Engineer: A lone tryptophan sits on a strand of our target, a DUF971 domain-containing protein from Burkholderiales, at the site facing our nanobody.

The target sequence is MIEELLIDQQREVLTLRLEDGRRIDLPDAMLRASCKCAFCESGRRKGEPPLVAEGTHIVGWESMGAAIHLKFSDGHARGIYPYPYLLTLAEAQATELPTAP

The starting nanobody is QVQLQESGGGLVQAGSSLRLACAATGSISSDDDMGWYRQAPGKQRGMVAIILSDGGTIYADSVKGRFTISRDNAKNTVYLQMNSLKPEDTATYYCHADIERRSPGTFRIRFYWGQGTQVTVSS

In silico complex, binder last:
Amino acid sequence: MIEELLIDQQREVLTLRLEDGRRIDLPDAMLRASCKCAFCESGRRKGEPPLVAEGTHIVGWESMGAAIHLKFSDGHARGIYPYPYLLTLAEAQATELPTAP
Amino acid sequence: QVQLQESGGGLVQAGSSLRLACAATGSISSDDDMGWYRQAPGKQRGMVAIILSDGGTIYADSVKGRFTISRDNAKNTVYLQMNSLKPEDTATYYCHADIERRSPGTFRIRFYWGQGTQVTVSS
């Protein structure tokens, strides 16, 4: 379960604090690459995933009940991220990172 | 800093109605979203209904037309009216609140849960 969500514009990450005490930073660029809106999903089906420019970051946000709407510096404003999806991204990132030197 | 207290659960027969209430105390206002989730044994906790700060409502498909969420902003209390209850509605029902706070350069949401109230619907 997520206890806290924090967007810090200077750090360019979205941080989740989980009920087990873990704090996981989701980079803004990774969130942009992981957008599940209809346009991004259509592109993936055609082998054209979203292109994420260096320095892409969150410039806007709105809570939508069970999800958060994120707007990015590349002008993409279609991304709605359900909180369970954010948790999935956080768990996937944690699995890939703990063994890195 | 926010406490959520559910009430109104119980054991009823299929076709019956129940009304759940969730009273919120602490640092909460009408600008915060509130709602209900439920969890049956062996299943993940799922959204049932949410009432947004602008008064908009969101329902799970399985409860549309049968359940109604409402909010009394003066009491910081959210209600779930559950009509035409089915055995599939048997679960622990949790009150939930999203508390948003803005500061220069940051945005924070804290998530709060009640302890849960049991609803059991017998056939």

Numbering runs sequentially along each chain, with no antibody scheme. How do the two meet?

Analyst: Every structure and binding effect we discuss is computed, not measured. That tryptophan is W61. The binder's CDR3 runs along the target strand containing E3 to I7, with backbone hydrogen bonds from binder G105, F107, I109 and F111 to target Q9, I7, L5 and E3, respectively. CDR2 meets the target loop at G65 and A66, and the framework touches target M1. Each mutant is compared with the reference, the best design so far.

Engineer: Is the F107Y mutant, in CDR3, going to bind the target worse?

Analyst: No, about equally in the prediction. Binder F107 lies against target I7, W61 and I68. Tyrosine keeps the backbone hydrogen bond and the contacts with I7 and W61, but loses I68. Its hydroxyl finds no partner, and the reference stays.

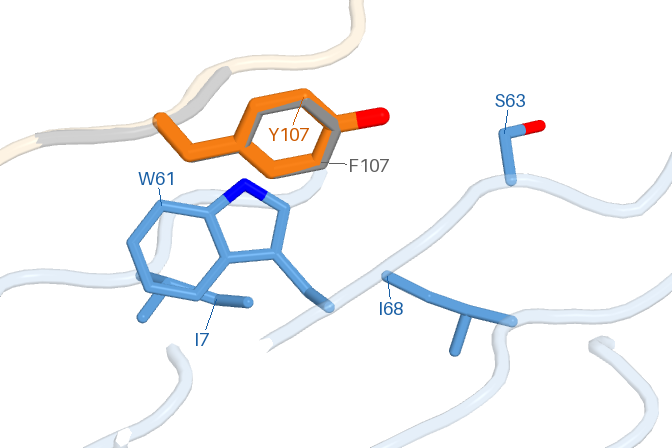
F107Y near target I7, W61, S63 and I68, with the old side chain gray, the new one orange and target residues blue. Dashes in these pictures mark polar contacts in a single prediction; the discussion ignores those that don't recur across predictions.

Engineer: Consider I50V in CDR2. Does it raise, lower or preserve binding?

Analyst: It is predicted to preserve it. Isoleucine covers target G65 and A66, while the shorter valine reaches only G65. Binder F107 also slips away from target I68. These contacts seem to contribute little, and the reference keeps I50.

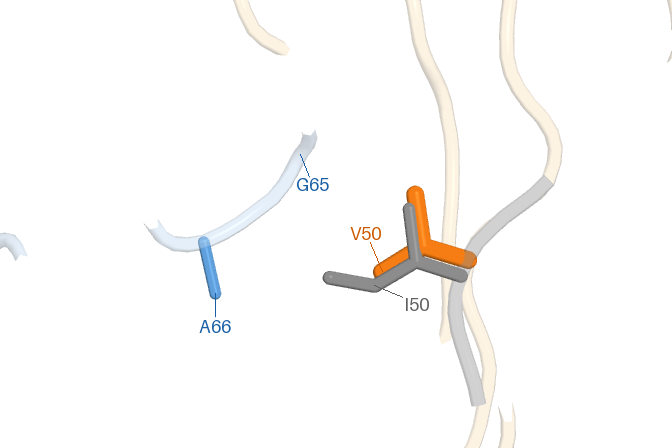
I50V beside target G65 and A66.

Engineer: Would the binder bind better or worse after R110L in CDR3?

Analyst: Neither, the computed binding is similar. The arginine forms a salt bridge with target E4 but also sits near the positive target R17. Leucine still rests against E4 and gives up both the attraction and the repulsion, which may roughly cancel. R110 stays.

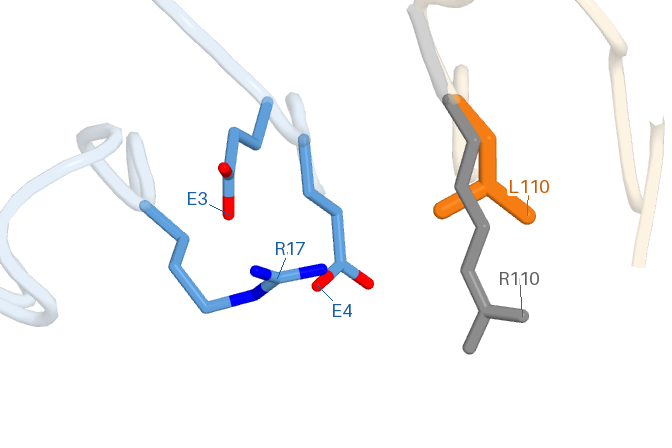
R110L with target E3, E4 and R17.

Engineer: Does D54H in CDR2 help or hurt?

Analyst: Neither, as modelled. The aspartate has no lasting contact with the target, nor does the histidine. Removing a negative charge away from the interface apparently matters little, so the reference is unchanged.

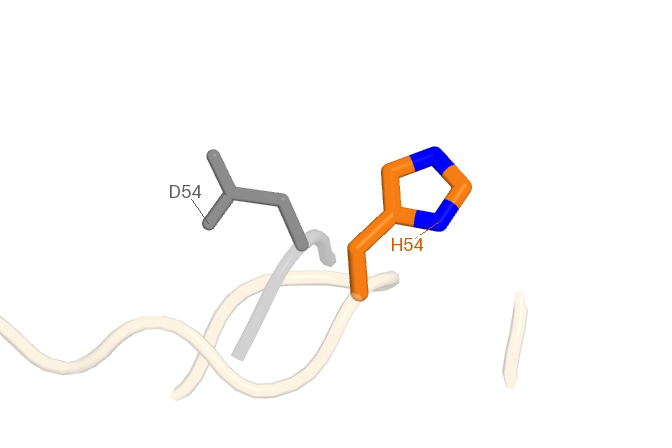
D54H, with no target residue close enough to draw.

Engineer: Would the R110Y mutant bind more weakly than the reference, or more strongly?

Analyst: Probably neither; the predictions are roughly equal. Like leucine, tyrosine leans on target E4 without the salt bridge or the like charge near R17. With charged, aliphatic and aromatic side chains all comparable, this position looks tolerant. The arginine remains.

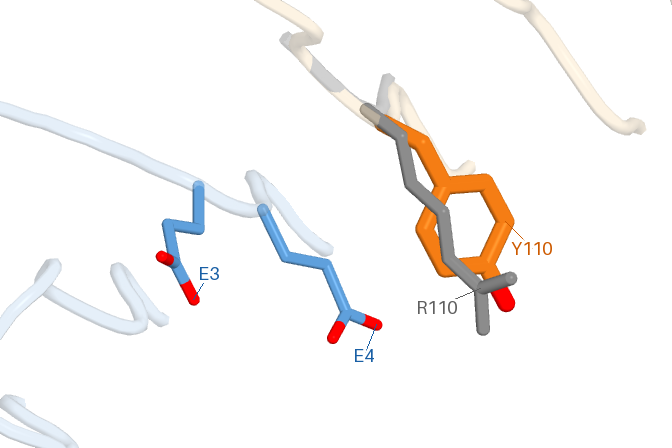
R110Y alongside target E3 and E4.

Engineer: Is the effect of F111L, in CDR3, on affinity positive, negative or null?

Analyst: Negative, by the prediction. The phenyl ring touches target I2, E3, E4 and Y83. Leucine holds the backbone bond to E3 but loses E4. Elsewhere, binder D98 gains a hydrogen bond to target Y83, while binder E100 loses its bond to target S63. A smaller side chain probably fills this space less well than the flat ring, which we keep.

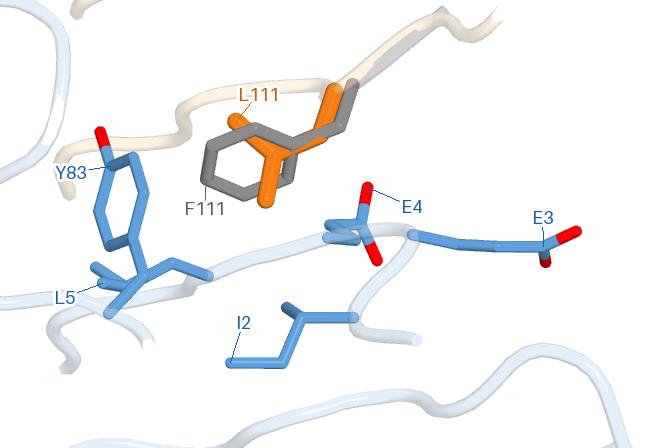
F111L among target I2, E3, E4, L5 and Y83.

Engineer: Is the I109N mutant, also in CDR3, going to bind worse?

Analyst: Yes, far worse in the model. Isoleucine pairs with the backbone of target L5 and nestles against that residue too. Asparagine keeps only the backbone bond, and the link from binder E100 to target S63 disappears. Strand pairing alone seems insufficient without the nonpolar fit against L5. I109 stays.

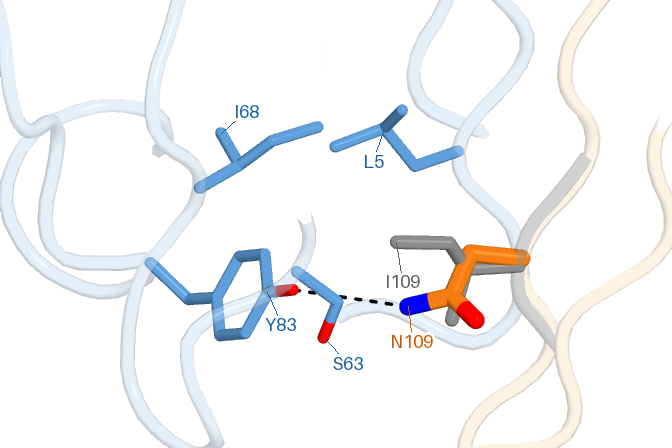
I109N with target L5, S63, I68 and Y83.

Engineer: Take T106S in CDR3. Does it raise, lower or preserve binding?

Analyst: Preserves it, according to the computation. Threonine rests against target D8, whereas serine, a methyl group smaller, only brushes target L6 and I7. The D8 contact appears dispensable, but nothing is gained, so the reference stands.

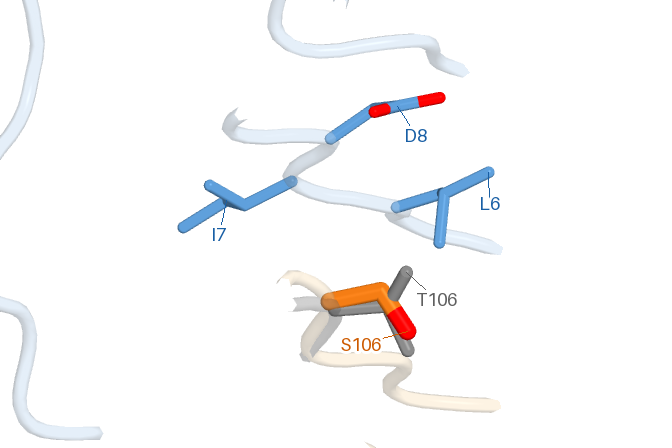
T106S next to target L6, I7 and D8.

Engineer: Would binding be better or worse after E100I in CDR3?

Analyst: Better, the prediction says. Glutamate makes a hydrogen bond to target S63, which isoleucine merely grazes, so the contacts don't explain the gain. One possibility is that the bond never repays the cost of drawing a charged group out of water. The E100I mutant becomes the reference.

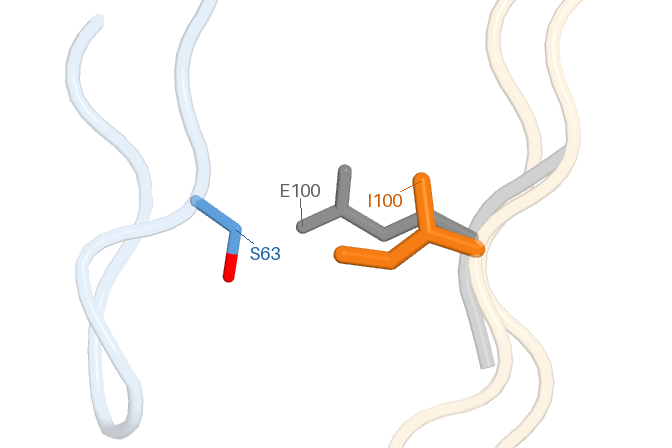
E100I beside target S63.

Engineer: Does F111H help or hurt?

Analyst: It hurts predicted binding badly. In this reference, F111 touches target L5 as well as I2, E3, E4 and Y83. Histidine keeps the backbone bond and adds a hydrogen bond to Y83, but loses E4 and L5, while binder I50 lets go of target A66. A smaller, polar ring seems a poor substitute in a largely nonpolar patch. We retain F111.

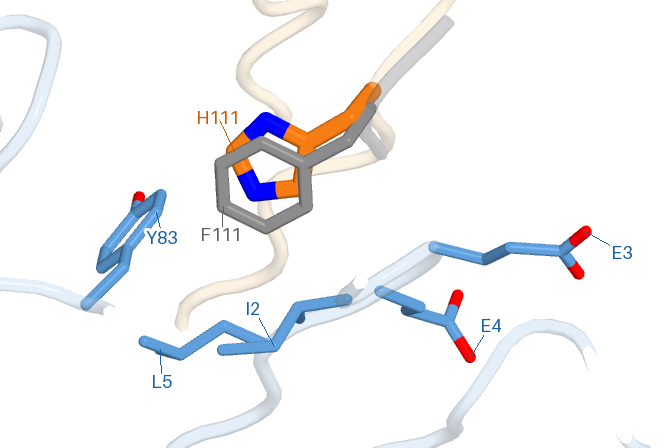
F111H surrounded by target I2, E3, E4, L5 and Y83.

Engineer: Would the F107I mutant bind more weakly than the reference, or more strongly?

Analyst: More strongly, most likely, going by the model. Isoleucine retains the backbone bond to target I7 and the contacts with I7 and W61, and drops I68. Tyrosine has the same partners without any benefit, so contacts alone can't account for this. Isoleucine branches at its beta carbon and favors an extended backbone, which may steady the strand pairing. The reference now carries E100I and F107I.

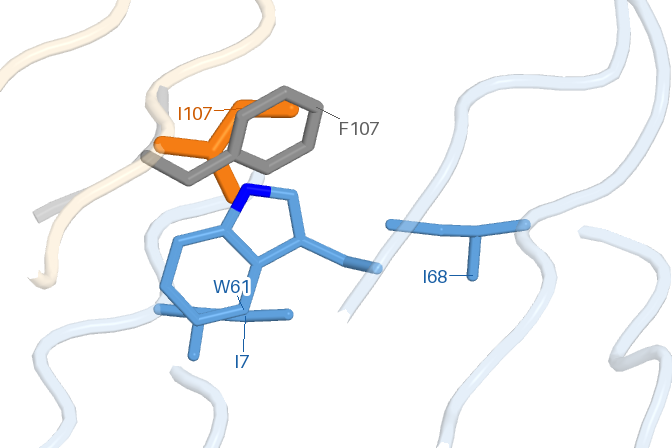
F107I with target I7, W61 and I68.

Engineer: Is the effect of T106I on affinity positive, negative or null?

Analyst: The computed effect is negative. Threonine now only skims target L6, I7, D8 and W61. Isoleucine presses against L6 and D8, and binder R102 settles against target W61, yet the added contact brings no reward. Since serine is tolerated, this spot beside an aspartate may prefer something small and polar. T106 stays.

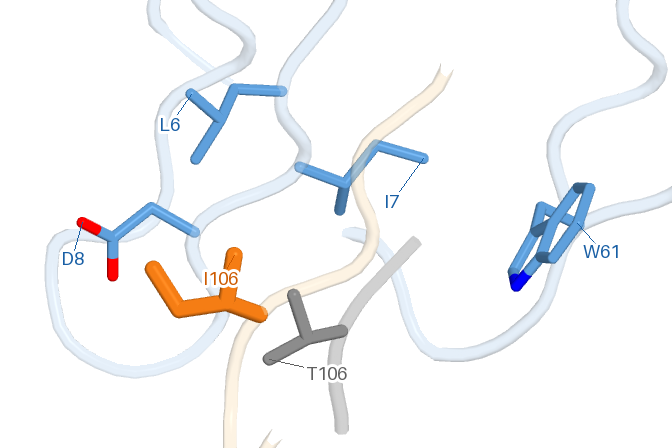
T106I near target L6, I7, D8 and W61.

Engineer: Is the F111N mutant going to bind worse?

Analyst: Yes, it is expected to bind much worse. Asparagine keeps the backbone bond to target E3 and hydrogen-bonds to Y83, but of the ring's packing partners only Y83 remains. Binder I109 also loses its packing against target L5, and binder I50 shifts from target G65 and A66 to M64. New contacts from binder H96 to target G65 and binder D98 to target S63 don't compensate. The ring may help seat the surrounding interface, and the reference keeps it.

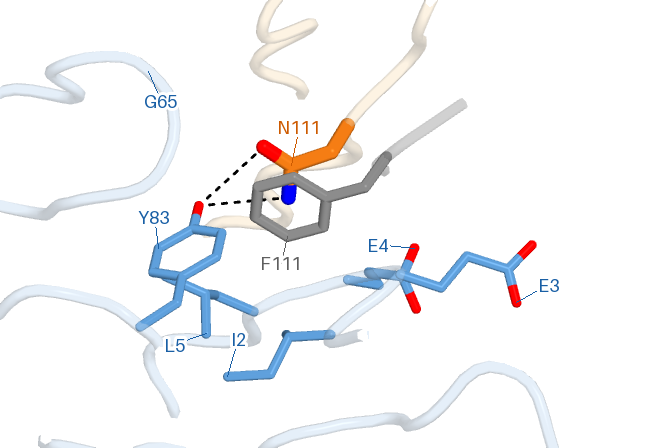
F111N with target I2, E3, E4, L5, G65 and Y83.

Engineer: Consider I100V. Does it raise, lower or preserve binding?

Analyst: Lowers it, in the prediction. Both side chains make only glancing contact with target S63, so the interface offers no clear reason. Simply being uncharged and branched is evidently not the whole story, and isoleucine's extra carbon may matter. I100 remains.

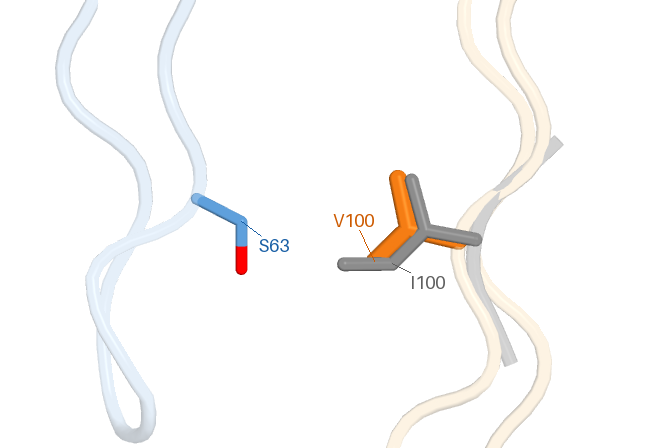
I100V next to target S63.

Engineer: Would the binder do better or worse after I109L?

Analyst: Far worse, as computed. Leucine keeps the backbone bond to target L5 but, like asparagine, loses the packing there. Binder I107 also loses its packing against target I7, though binder I100 gains contact with target W61. Leucine matches isoleucine in size and is similarly hydrophobic, so shape is the likely issue: it branches one carbon farther from the backbone. We keep I109.

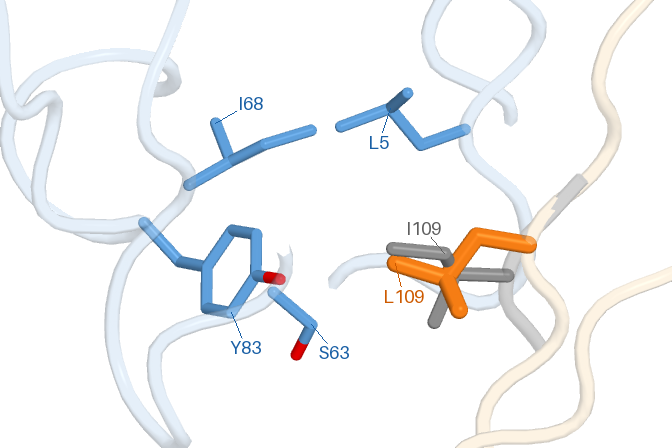
I109L with target L5, S63, I68 and Y83.

Engineer: Does D98M in CDR3 help or hurt?

Analyst: It helps predicted binding. Aspartate hardly reaches target G65 and Y83, whereas methionine lies against Y83. A flexible, nonpolar side chain with a sulfur atom plausibly suits that aromatic ring better than a short, charged one. D98M joins E100I and F107I in the reference.

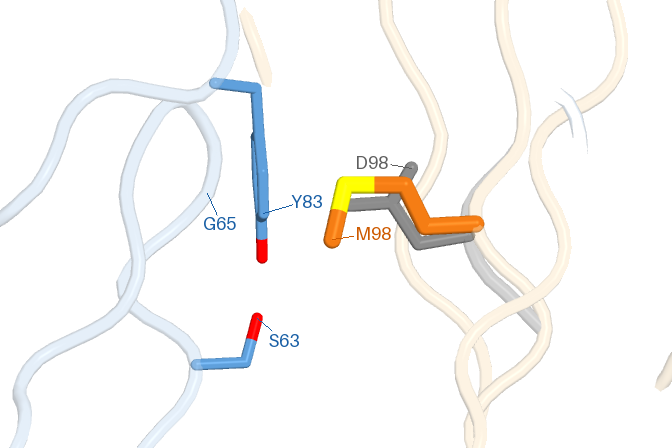
D98M near target S63, G65 and Y83.

Engineer: Would the F111K mutant bind more weakly than the reference, or more strongly?

Analyst: Much more weakly, the model suggests. Lysine keeps the backbone bond to target E3 but otherwise rests only against I2, and forms no salt bridge with the nearby glutamates. Binder R110 stops leaning on target E4. A new hydrogen bond from binder D33 to target S63 and contact between binder T106 and target L6 don't make up the loss. A thin, charged chain probably cannot replace the ring's broad surface, so the reference holds.

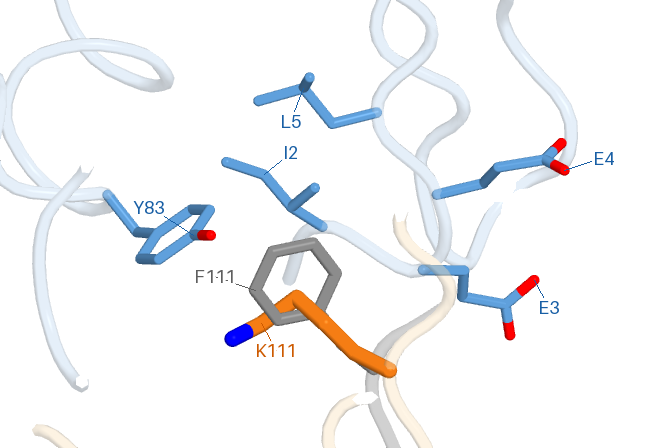
F111K among target I2, E3, E4, L5 and Y83.

Engineer: Which design is best overall?

Analyst: The one combining D98M, E100I and F107I. It is predicted to bind far better than the starting nanobody, and its modelled interface is a confident one.

Its sequence is QVQLQESGGGLVQAGSSLRLACAATGSISSDDDMGWYRQAPGKQRGMVAIILSDGGTIYADSVKGRFTISRDNAKNTVYLQMNSLKPEDTATYYCHAMIIRRSPGTIRIRFYWGQGTQVTVSS

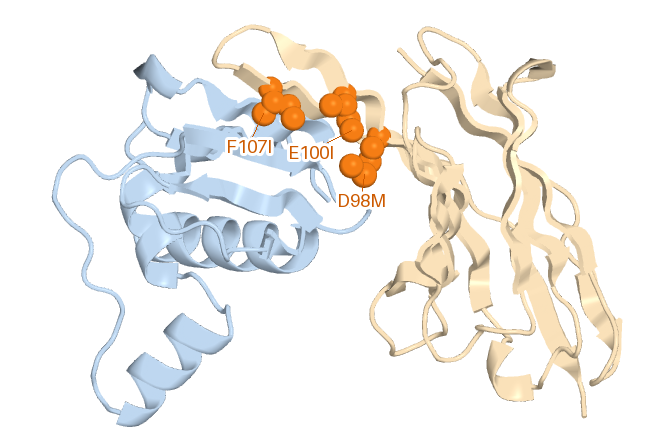
The final complex, with the target pale blue, the binder pale orange and side chains that differ from the start as orange spheres.

Engineer: So what does this target want from a binder?

Analyst: The predictions favor a CDR3 that pairs backbone to backbone with target E3, L5, I7 and Q9, supported by well-fitted nonpolar side chains. Binder positions 109 and 111 are the most demanding: isoleucine at 109 against target L5, and phenylalanine at 111 across target I2 to L5 and Y83. They also favor isoleucine at binder 107 against target I7 and W61, methionine at 98 against target Y83, and isoleucine over glutamate or valine at 100, for less clear reasons.

Binder positions 50, 54 and 110 tolerate the mutations tried, and 106 accepts threonine or serine. Binder R108 forms a salt bridge with target E4 and binder W113 touches target M1, but neither is tested. The predictions argue against isoleucine at binder 106, leucine or asparagine at 109, and smaller, polar or charged replacements at 111, even when they add a hydrogen bond.